# Substitutions in an antibody Fv against PqqD

The target was PqqD, the pyrroloquinoline quinone biosynthesis peptide chaperone from Spiribacter.

Target sequence: MNGDVRVRLSAGMRLQWETAQSAYVMLYPEGMIKLNEPAGEILSRCDGRTVDALIGDLQQAFPRADLTADVITFLEEADSKGWLRTTKGEDDGY

Starting Fv, numbered sequentially along each chain: VH: EVQLQESGTELVKPGASVKISCKASGYRFKLGESHWVKQRPEQGLEWIGYILPPNGKTKYNEKFKVKATLTADQSSSTAYMQLNSLTSEDSAVYFCKREPLLVDLESYWGQGTTLTVSS VL: DIELTQSPSSLSASLGGKVTITCKASQDVKKFVGWYQHKPGKGPRLLIHYGSSLVPGIPSRFRGSGSGRDYSFSISNLEGGDIATYYCLQDAGGYTFGGGTKLEIK

In silico complex, binder last:
């Protein structure tokens, strides 16, 4: 997955913080999945920004770790499961 | 494919300390929570705690908060658990477990480390 | 802290039969309950998560249900490979295993 790819949650998927579980959950039309902390931090940044921008923001939040390869692997796995919608380098209009 | 390799069986004296290792291969454990579980034949499974290697954050079952110390070495993809002030109650099989990051929900467990504390 | 009371502690059943195991939490765990299979010499294997969701690759003869404090797990069409100890786990607040259920098949 190239750094200029833009990532967003697929239609019908929502990320929500659940106070009772102190965790992010992924909501989809027929269910709910509790996320571990790293998955929640990555997916909360899947808002249409580029992979490079997402990694840059995570690296500012976690400056003592090199997360690039791990985040790319996570995003590729999430995309393969249908959790993400990706768009490439195209200007999508204003 | 993820494989978790734990250190071998340990025989130790009461009052000593031991450090159990869990090396991951085939998958990056940097983002995954590394968990530890105690198994005794008559007591079943008990959750000890986890470490989150990217920031070193730990969470412990209160029962084990003094007994266990969790650390990780990202350069070697290895998680560690140190058990202190050993007693016969610490004799058990100890599993490391990696929490999956995604919905595939595969459970990745080490083979177990048998600890025997004998006087 | 959240306790899980798992029943029964042991079961004996016939090939092709059905068994049911229950797990009661000390407080509402909002379906954050999973079911593990544990065989000697191997690490535990997750079968069911979020109360009723089947893990990919697990046969549908394994089923989970429940809400609030009360959860059930069943195995239909029992096979010899189902001989194991089964555990419920809650992860709504901390991590707690049930006491386990040893399944034997005649």
């Amino acid at each position: 997955m190239n750094g200029d790819v833009r990532v967003r949650l697929s239609a019908g998927m929502r990320l929500q913080w659940e106070t009772a579980q102190s965790a992010y959950v992924m909501l989809y039309p027929e269910g709910m999945i509790k996320l571990n902390e790293p998955a929640g931090e990555i997916l909360s940044r899947c808002d249409g920004r580029t992979v490079d921008a997402l990694i840059g923001d995570l690296q500012q939040a976690f400056p003592r770790a090199d997360l690039t390869a791990d985040v790319i692997t996570f995003l590729e796995e999430a995309d393969s499961k249908g959790w993400l919608r990706t768009t490439k380098g195209e200007d999508d209009g204003y | 494919e993820v494989q978790l390799q734990e250190s071998g069986t340990e025989l130790v004296k009461p009052g000593a300390s031991v450090k159990i290792s869990c090396k991951a291969s085939g998958y990056r454990f940097k983002l995954g929570e590394s968990h530890w579980v105690k198994q005794r034949p008559e007591q079943g499974l008990e959750w000890i705690g986890y470490i989150l290697p990217p920031n070193g954050k730990t969470k412990y079952n209160e029962k084990f908060k003094v007994k266990a110390t969790l650390t990780a070495d990202q350069s070697s993809s290895t998680a560690y658990m140190q058990l202190n002030s050993l007693t016969s109650e610490d004799s058990a099989v100890y599993f490391c477990k990696r929490e999956p990051l995604l919905v595939d929900l595969e459970s990745y467990w080490g083979q177990g480390t048998t600890l025997t504390v004998s006087s | 802290d959240i306790e899980l009371t798992q029943s029964p502690s042991s079961l004996s059943a016939s090939l092709g039969g059905k068994v049911t195991i229950t797990c009661k939490a000390s407080q509402d765990v909002k379906k954050f309950v999973g079911w593990y299979q544990h065989k000697p010499g191997k690490g535990p294997r997750l079968l069911i998560h979020y109360g009723s969701s089947l893990v990919p690759g697990i046969p549908s003869r394994f089923r989970g249900s429940g809400s609030g404090r009360d959860y059930s797990f069943s195995i239909s069409n029992l096979e010899g490979g189902d001989i194991a100890t089964y555990y419920c786990l809650q992860d709504a607040g901390g991590y707690t295993f049930g006491g386990g259920t040893k399944l034997e098949i005649k």

Nothing was measured experimentally; all structures and effects on binding were computational predictions.

## Trial 1: heavy P54V

When introduced into the starting design, heavy P54V was predicted to improve binding. The proline in CDR-H2 had only grazed target A65 and L67, whereas valine rested against F62 and L67, probably covering this hydrophobic patch better. Heavy K30 and L31 also gained hydrogen bonds to target D66 and N36, respectively. The variant became the current lead.

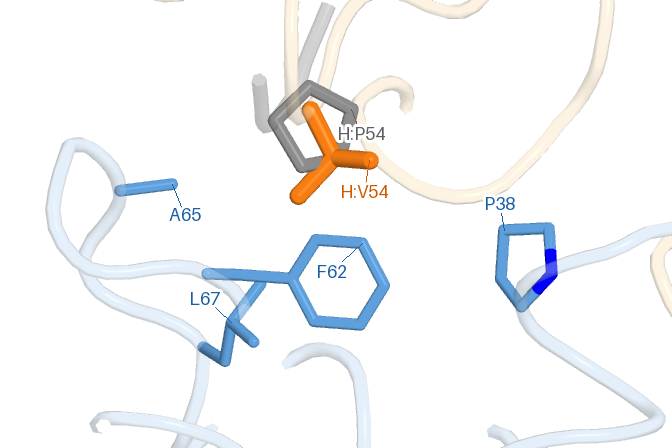
Heavy P54V, with the old side chain in gray, the new one in orange, and target P38, F62, A65 and L67 in blue. The close-ups each come from a single predicted structure, whose polar contacts are dashed; a bond that most other predictions lack is treated as absent in the text.

## Trial 2: heavy E33D and L102G

For predicted binding, heavy E33D with L102G was beneficial, and both were kept. The shorter aspartate in CDR-H1 hydrogen-bonded to target N36, which glutamate had simply leaned on. In CDR-H3, glycine gave up leucine's packing with target F74, E77, K81 and W83 but made a backbone-to-backbone hydrogen bond with N36. These bonds, plus a new salt bridge from heavy E106 to target K81, may have outweighed the lost packing.

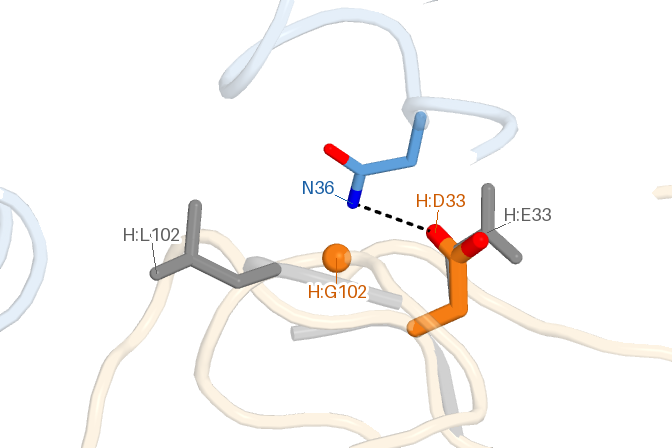
Heavy L102G and E33D beside target N36, with the old binder laid onto the new pose.

## Trial 3: heavy Y27R and light F32W

With heavy Y27R and light F32W, the modelled binder appeared to bind more tightly, and it became the current lead. Tryptophan in CDR-L1 kept phenylalanine's contacts with target Q21, M32 and K34, and its larger ring also reached V25. Arginine, like the tyrosine before it, only skimmed the surface around target D70, though its charge may have suited this acidic region. Neither substitution was tested alone.

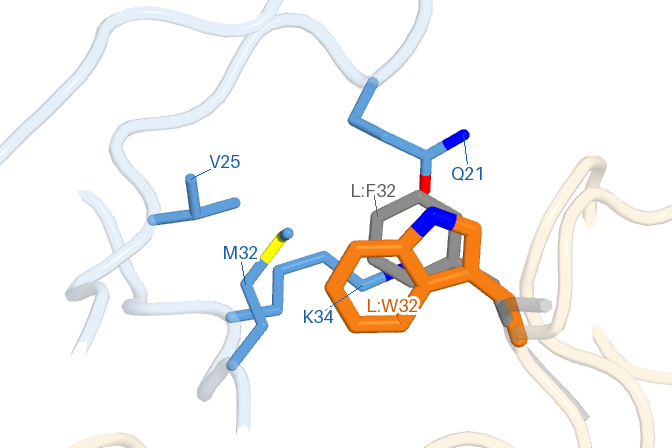
Light F32W with target Q21, V25, M32 and K34.

## Trial 4: heavy D33Q and V54N, light W32S

Introducing heavy D33Q and V54N with light W32S was predicted to impair binding severely. The variant could not be placed reliably on the target, so its contacts were unknown. Removing the tryptophan ring and altering aspartate's hydrogen bond to target N36 were plausible costs. The current lead stood.

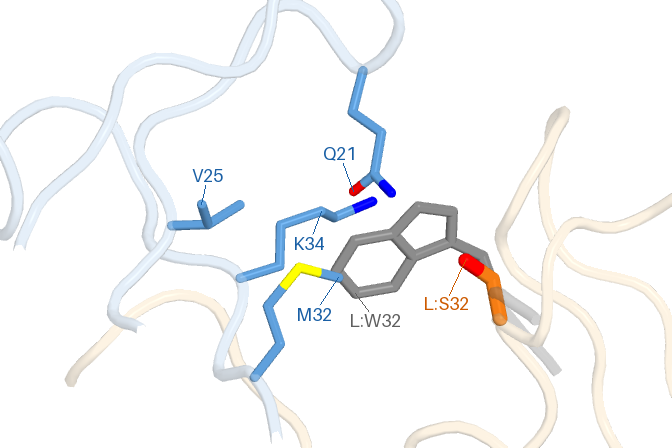
Light W32S with target Q21, V25, M32 and K34.

## Trial 5: heavy L101Q and V103T, light D91N

Heavy L101Q and V103T with light D91N were beneficial for computed binding, and all were carried forward. Leucine had lain against target F74, E77 and K81; glutamine contacted F74 and W83 and hydrogen-bonded to the F74 backbone, perhaps anchoring CDR-H3. Threonine kept valine's contact with target I33 but not those with L35 and W83. Asparagine in CDR-L3 retained the backbone hydrogen bond to target K34 without aspartate's salt bridge.

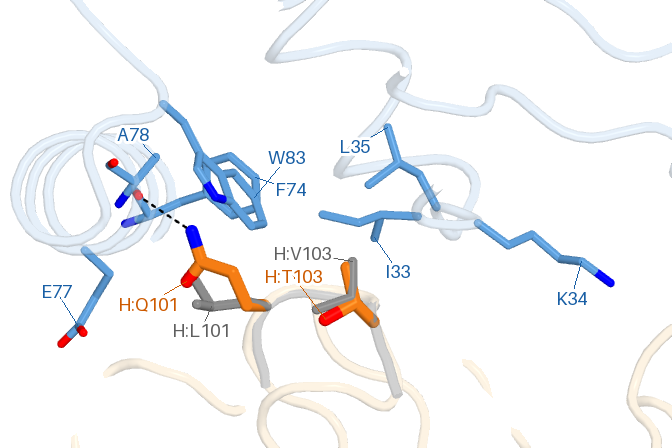
Heavy L101Q and V103T among target I33, K34, L35, F74, E77, A78 and W83.

## Trial 6: heavy T103P and L105G

With heavy T103P and L105G, the binder was predicted to bind less tightly, and neither was kept. Both positions lost their packing with target I33, and proline settled against F74, E77, A78 and W83 instead. The hydrogen bonds from heavy Q101 to target F74 and heavy G102 to target N36 disappeared, suggesting a costly rearrangement of CDR-H3.

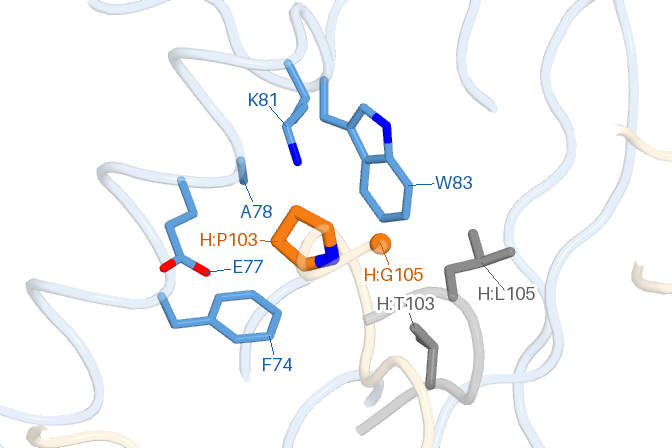
Heavy T103P and L105G near target F74, E77, A78, K81 and W83, with the old binder laid onto the new pose.

## Trial 7: heavy L31I and G102S

In the current lead, heavy L31I with G102S impaired predicted binding, and the pair was dropped. Isoleucine preserved most of leucine's contacts, exchanging target V71 for F74. Serine lacked glycine's backbone bond to target N36, and neighbouring heavy Q101 lost its hold on target F74. Even a small added side chain may have disturbed the loop.

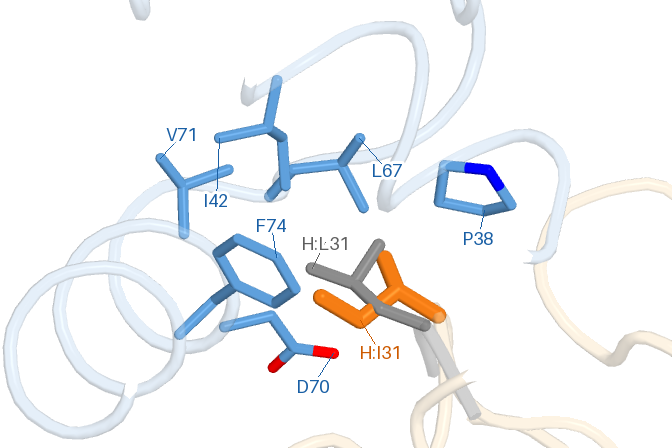
Heavy L31I with target P38, I42, L67, D70, V71 and F74.

## Trial 8: heavy L52Y and light Y50F

For modelled binding, heavy L52Y with light Y50F was strongly detrimental, so the current lead stayed. Tyrosine in CDR-H2 extended leucine's contact with target P38 to N36 and E37. Phenylalanine in CDR-L2 lacked the old hydroxyl but still lay against target M32. The contacts did not explain the loss.

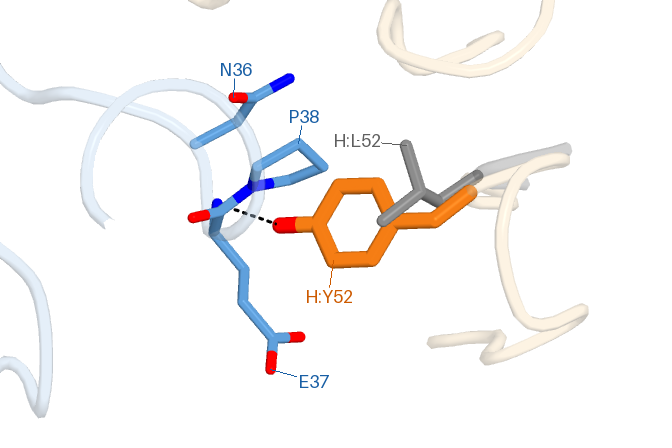
Heavy L52Y beside target N36, E37 and P38.

## Trial 9: heavy R28P and L31Y

With heavy R28P and L31Y, the binder was expected to bind far less tightly and was set aside. Proline touched target D70 and T73 but could not replace arginine's salt bridge to E77. Tyrosine kept the backbone bond to target N36 while trading V71 for L67, and heavy V54 slipped off target F62. The lost charge and a reshaped CDR-H1 could both have contributed.

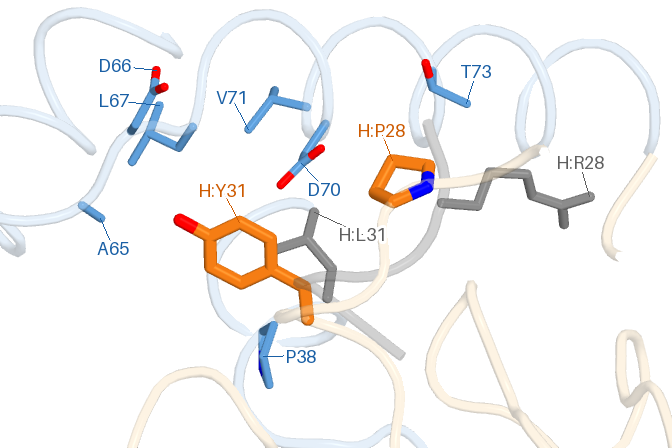
Heavy L31Y and R28P among target P38, A65, D66, L67, D70, V71 and T73.

## Trial 10: heavy G102S and light N91V

When introduced together, heavy G102S and light N91V greatly impaired predicted binding, and neither was retained. Serine again lost the backbone bond to target N36, although heavy Q101 formed one instead. Valine kept asparagine's backbone bond to target K34. Light H49 and S53 lost their hydrogen bonds to target Y28 and E30, suggesting that the light chain sat less well.

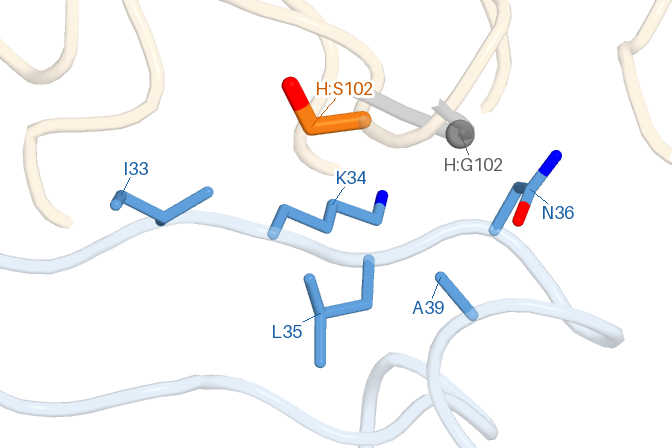
Heavy G102S with target I33, K34, L35, N36 and A39.

## Trial 11: heavy L31F, D33S and G102F

Heavy L31F, D33S and G102F were together highly detrimental to computed binding and were discarded. Heavy F31 added contacts with target I42 and L67, while serine let go of target N36. Heavy F102 kept its backbone bond to target N36 and covered the patch around F74 and W83. It may have crowded out heavy Q101, which lost its hydrogen bond and some packing there.

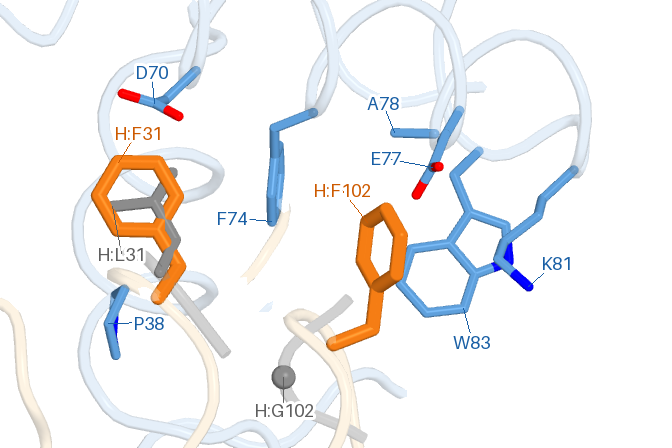
Heavy L31F and G102F among target P38, D70, F74, E77, A78, K81 and W83.

## Trial 12: heavy L52P and E106A, light N91Y

With heavy L52P and E106A plus light N91Y, the modelled binder appeared to bind much less tightly. Heavy position 52 shifted from target P38 to E37, and the backbone bond at light 91 moved from target K34 to Q21. Alanine removed the salt bridge to target K81, and heavy K57 lost its bridge to target E37, so poorer charge pairing was a possible cause. The current lead was unchanged.

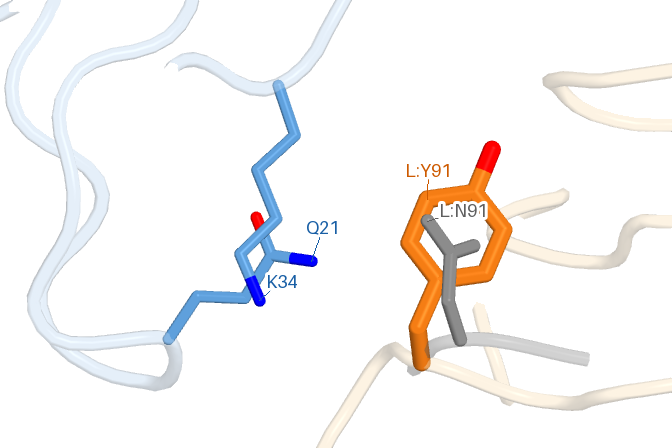
Light N91Y beside target Q21 and K34.

## Trial 13: heavy K30L, K57R and G102R

Introducing heavy K30L, K57R and G102R was predicted to impair binding sharply, and none was kept. Leucine lost lysine's hydrogen bond to target D66, though its backbone bonded to D70. Heavy R57 preserved the salt bridge to target E37. Heavy R102 leaned on target L35 instead of bonding to N36, and heavy Q101 lost its bond to target F74, again suggesting a displaced CDR-H3.

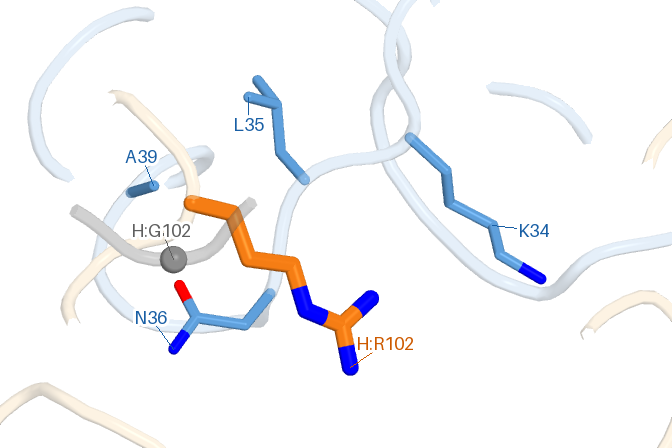
Heavy G102R with target K34, L35, N36 and A39.

## Trial 14: heavy R27Y and D33P

For predicted binding, heavy R27Y with D33P was very detrimental, and the current lead stood. Tyrosine lost arginine's contact with target T73. Proline still touched target N36, but heavy L31 lost its backbone bond to that residue, possibly because the rigid ring strained CDR-H1. The bond from heavy Q101 to target F74 also broke.

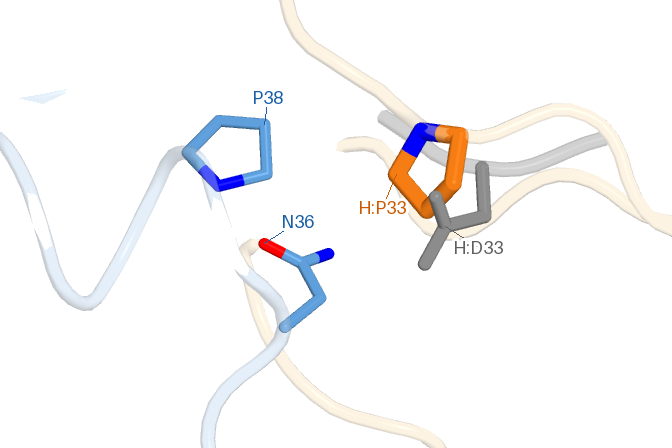
Heavy D33P beside target N36 and P38.

## Trial 15: heavy D33M and Q101K

With heavy D33M and Q101K, the binder was computed to bind far less tightly and was dropped. Methionine spread from target N36 onto E37 and P38. Lysine exchanged glutamine's contacts with target F74 and W83 for a salt bridge to E77, while light H49 and S53 lost their hydrogen bonds to the target. The new contacts apparently did not compensate.

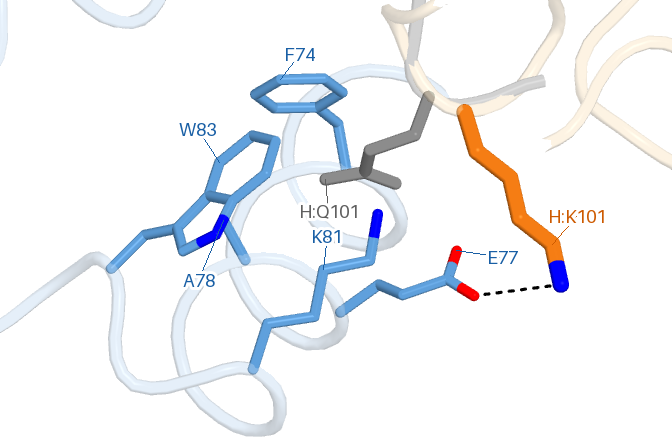
Heavy Q101K with target F74, E77, A78, K81 and W83.

## Trial 16: heavy F29R and L105P

When placed in the current lead, heavy F29R and L105P severely impaired predicted binding, and both were rejected. No dependable model of the complex emerged. Leucine had rested on target I33, whereas phenylalanine had only brushed target D70. That phenylalanine usually points into an antibody's core, so a charge there may have unsettled CDR-H1, while proline may have distorted CDR-H3.

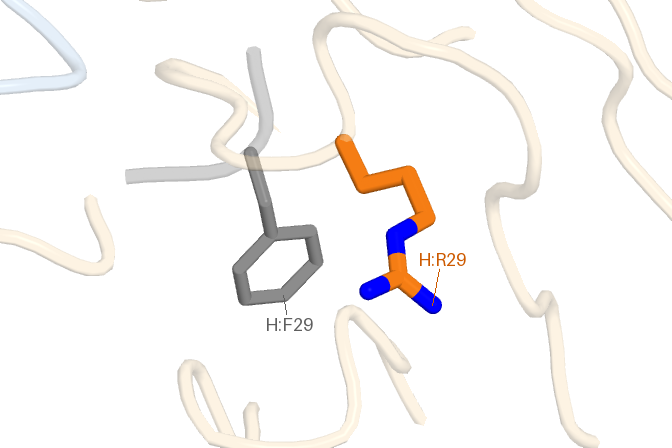
Heavy F29R, with the variant laid onto the earlier design's pose and no target residue near enough to draw.

## Trial 17: heavy R27H and T103W

For predicted binding, heavy R27H with T103W was roughly neutral, and the current lead stayed. Histidine lost arginine's contact with target T73. Tryptophan kept threonine's contact with target I33 and added F74, E77, A78, K81 and W83. Heavy Q101 lost its bond to target F74 and its contact with W83, so gains and losses may have cancelled.

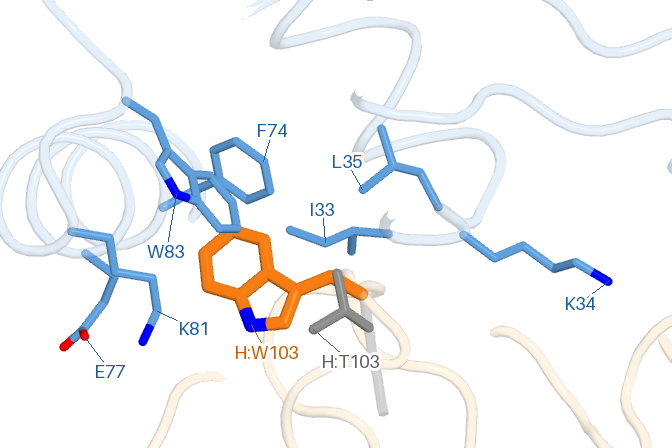
Heavy T103W among target I33, K34, L35, F74, E77, K81 and W83.

## Final design

The best design came from trial 5 and was predicted to bind far better than the start, with a confidently modelled interface. It carried heavy Y27R, E33D, P54V, L101Q, L102G and V103T, and light F32W and D91N.

Final sequence: VH: EVQLQESGTELVKPGASVKISCKASGRRFKLGDSHWVKQRPEQGLEWIGYILPVNGKTKYNEKFKVKATLTADQSSSTAYMQLNSLTSEDSAVYFCKREPQGTDLESYWGQGTTLTVSS VL: DIELTQSPSSLSASLGGKVTITCKASQDVKKWVGWYQHKPGKGPRLLIHYGSSLVPGIPSRFRGSGSGRDYSFSISNLEGGDIATYYCLQNAGGYTFGGGTKLEIK

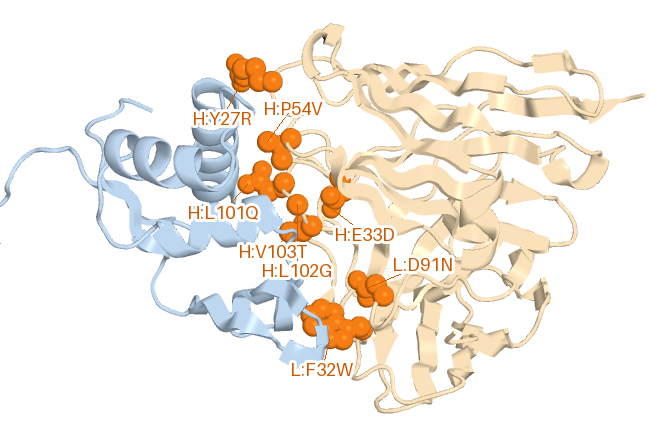
The final complex, with the target in pale blue, the binder in pale orange and side chains that differ from the start as orange spheres.

## What the predictions favored

Most substitutions were tested in groups, so preferences at single positions remained inferences. The predictions favored backbone hydrogen bonds from heavy L31 and G102 to target N36, with a short aspartate nearby at heavy 33, and from light N91 to target K34. Glutamine at heavy 101 suited target F74 and W83 by combining packing with a hydrogen bond.

Around this centre, they favored aliphatic side chains at heavy 31, 52 and 54 against target P38, V71 and F62, and a broad aromatic ring at light 32 over target V25 and M32. Heavy T103 and L105 covered target I33, while heavy R28, K57 and E106 supplied charges opposite to target E77, E37 and K81, respectively.

The predictions argued against replacing heavy G102 or D33, adding prolines to the heavy-chain loops, or losing the hydrogen bonds of light H49 and S53. Extra bulk brought no predicted gain when it came at the expense of the CDR-H3 hydrogen bonds.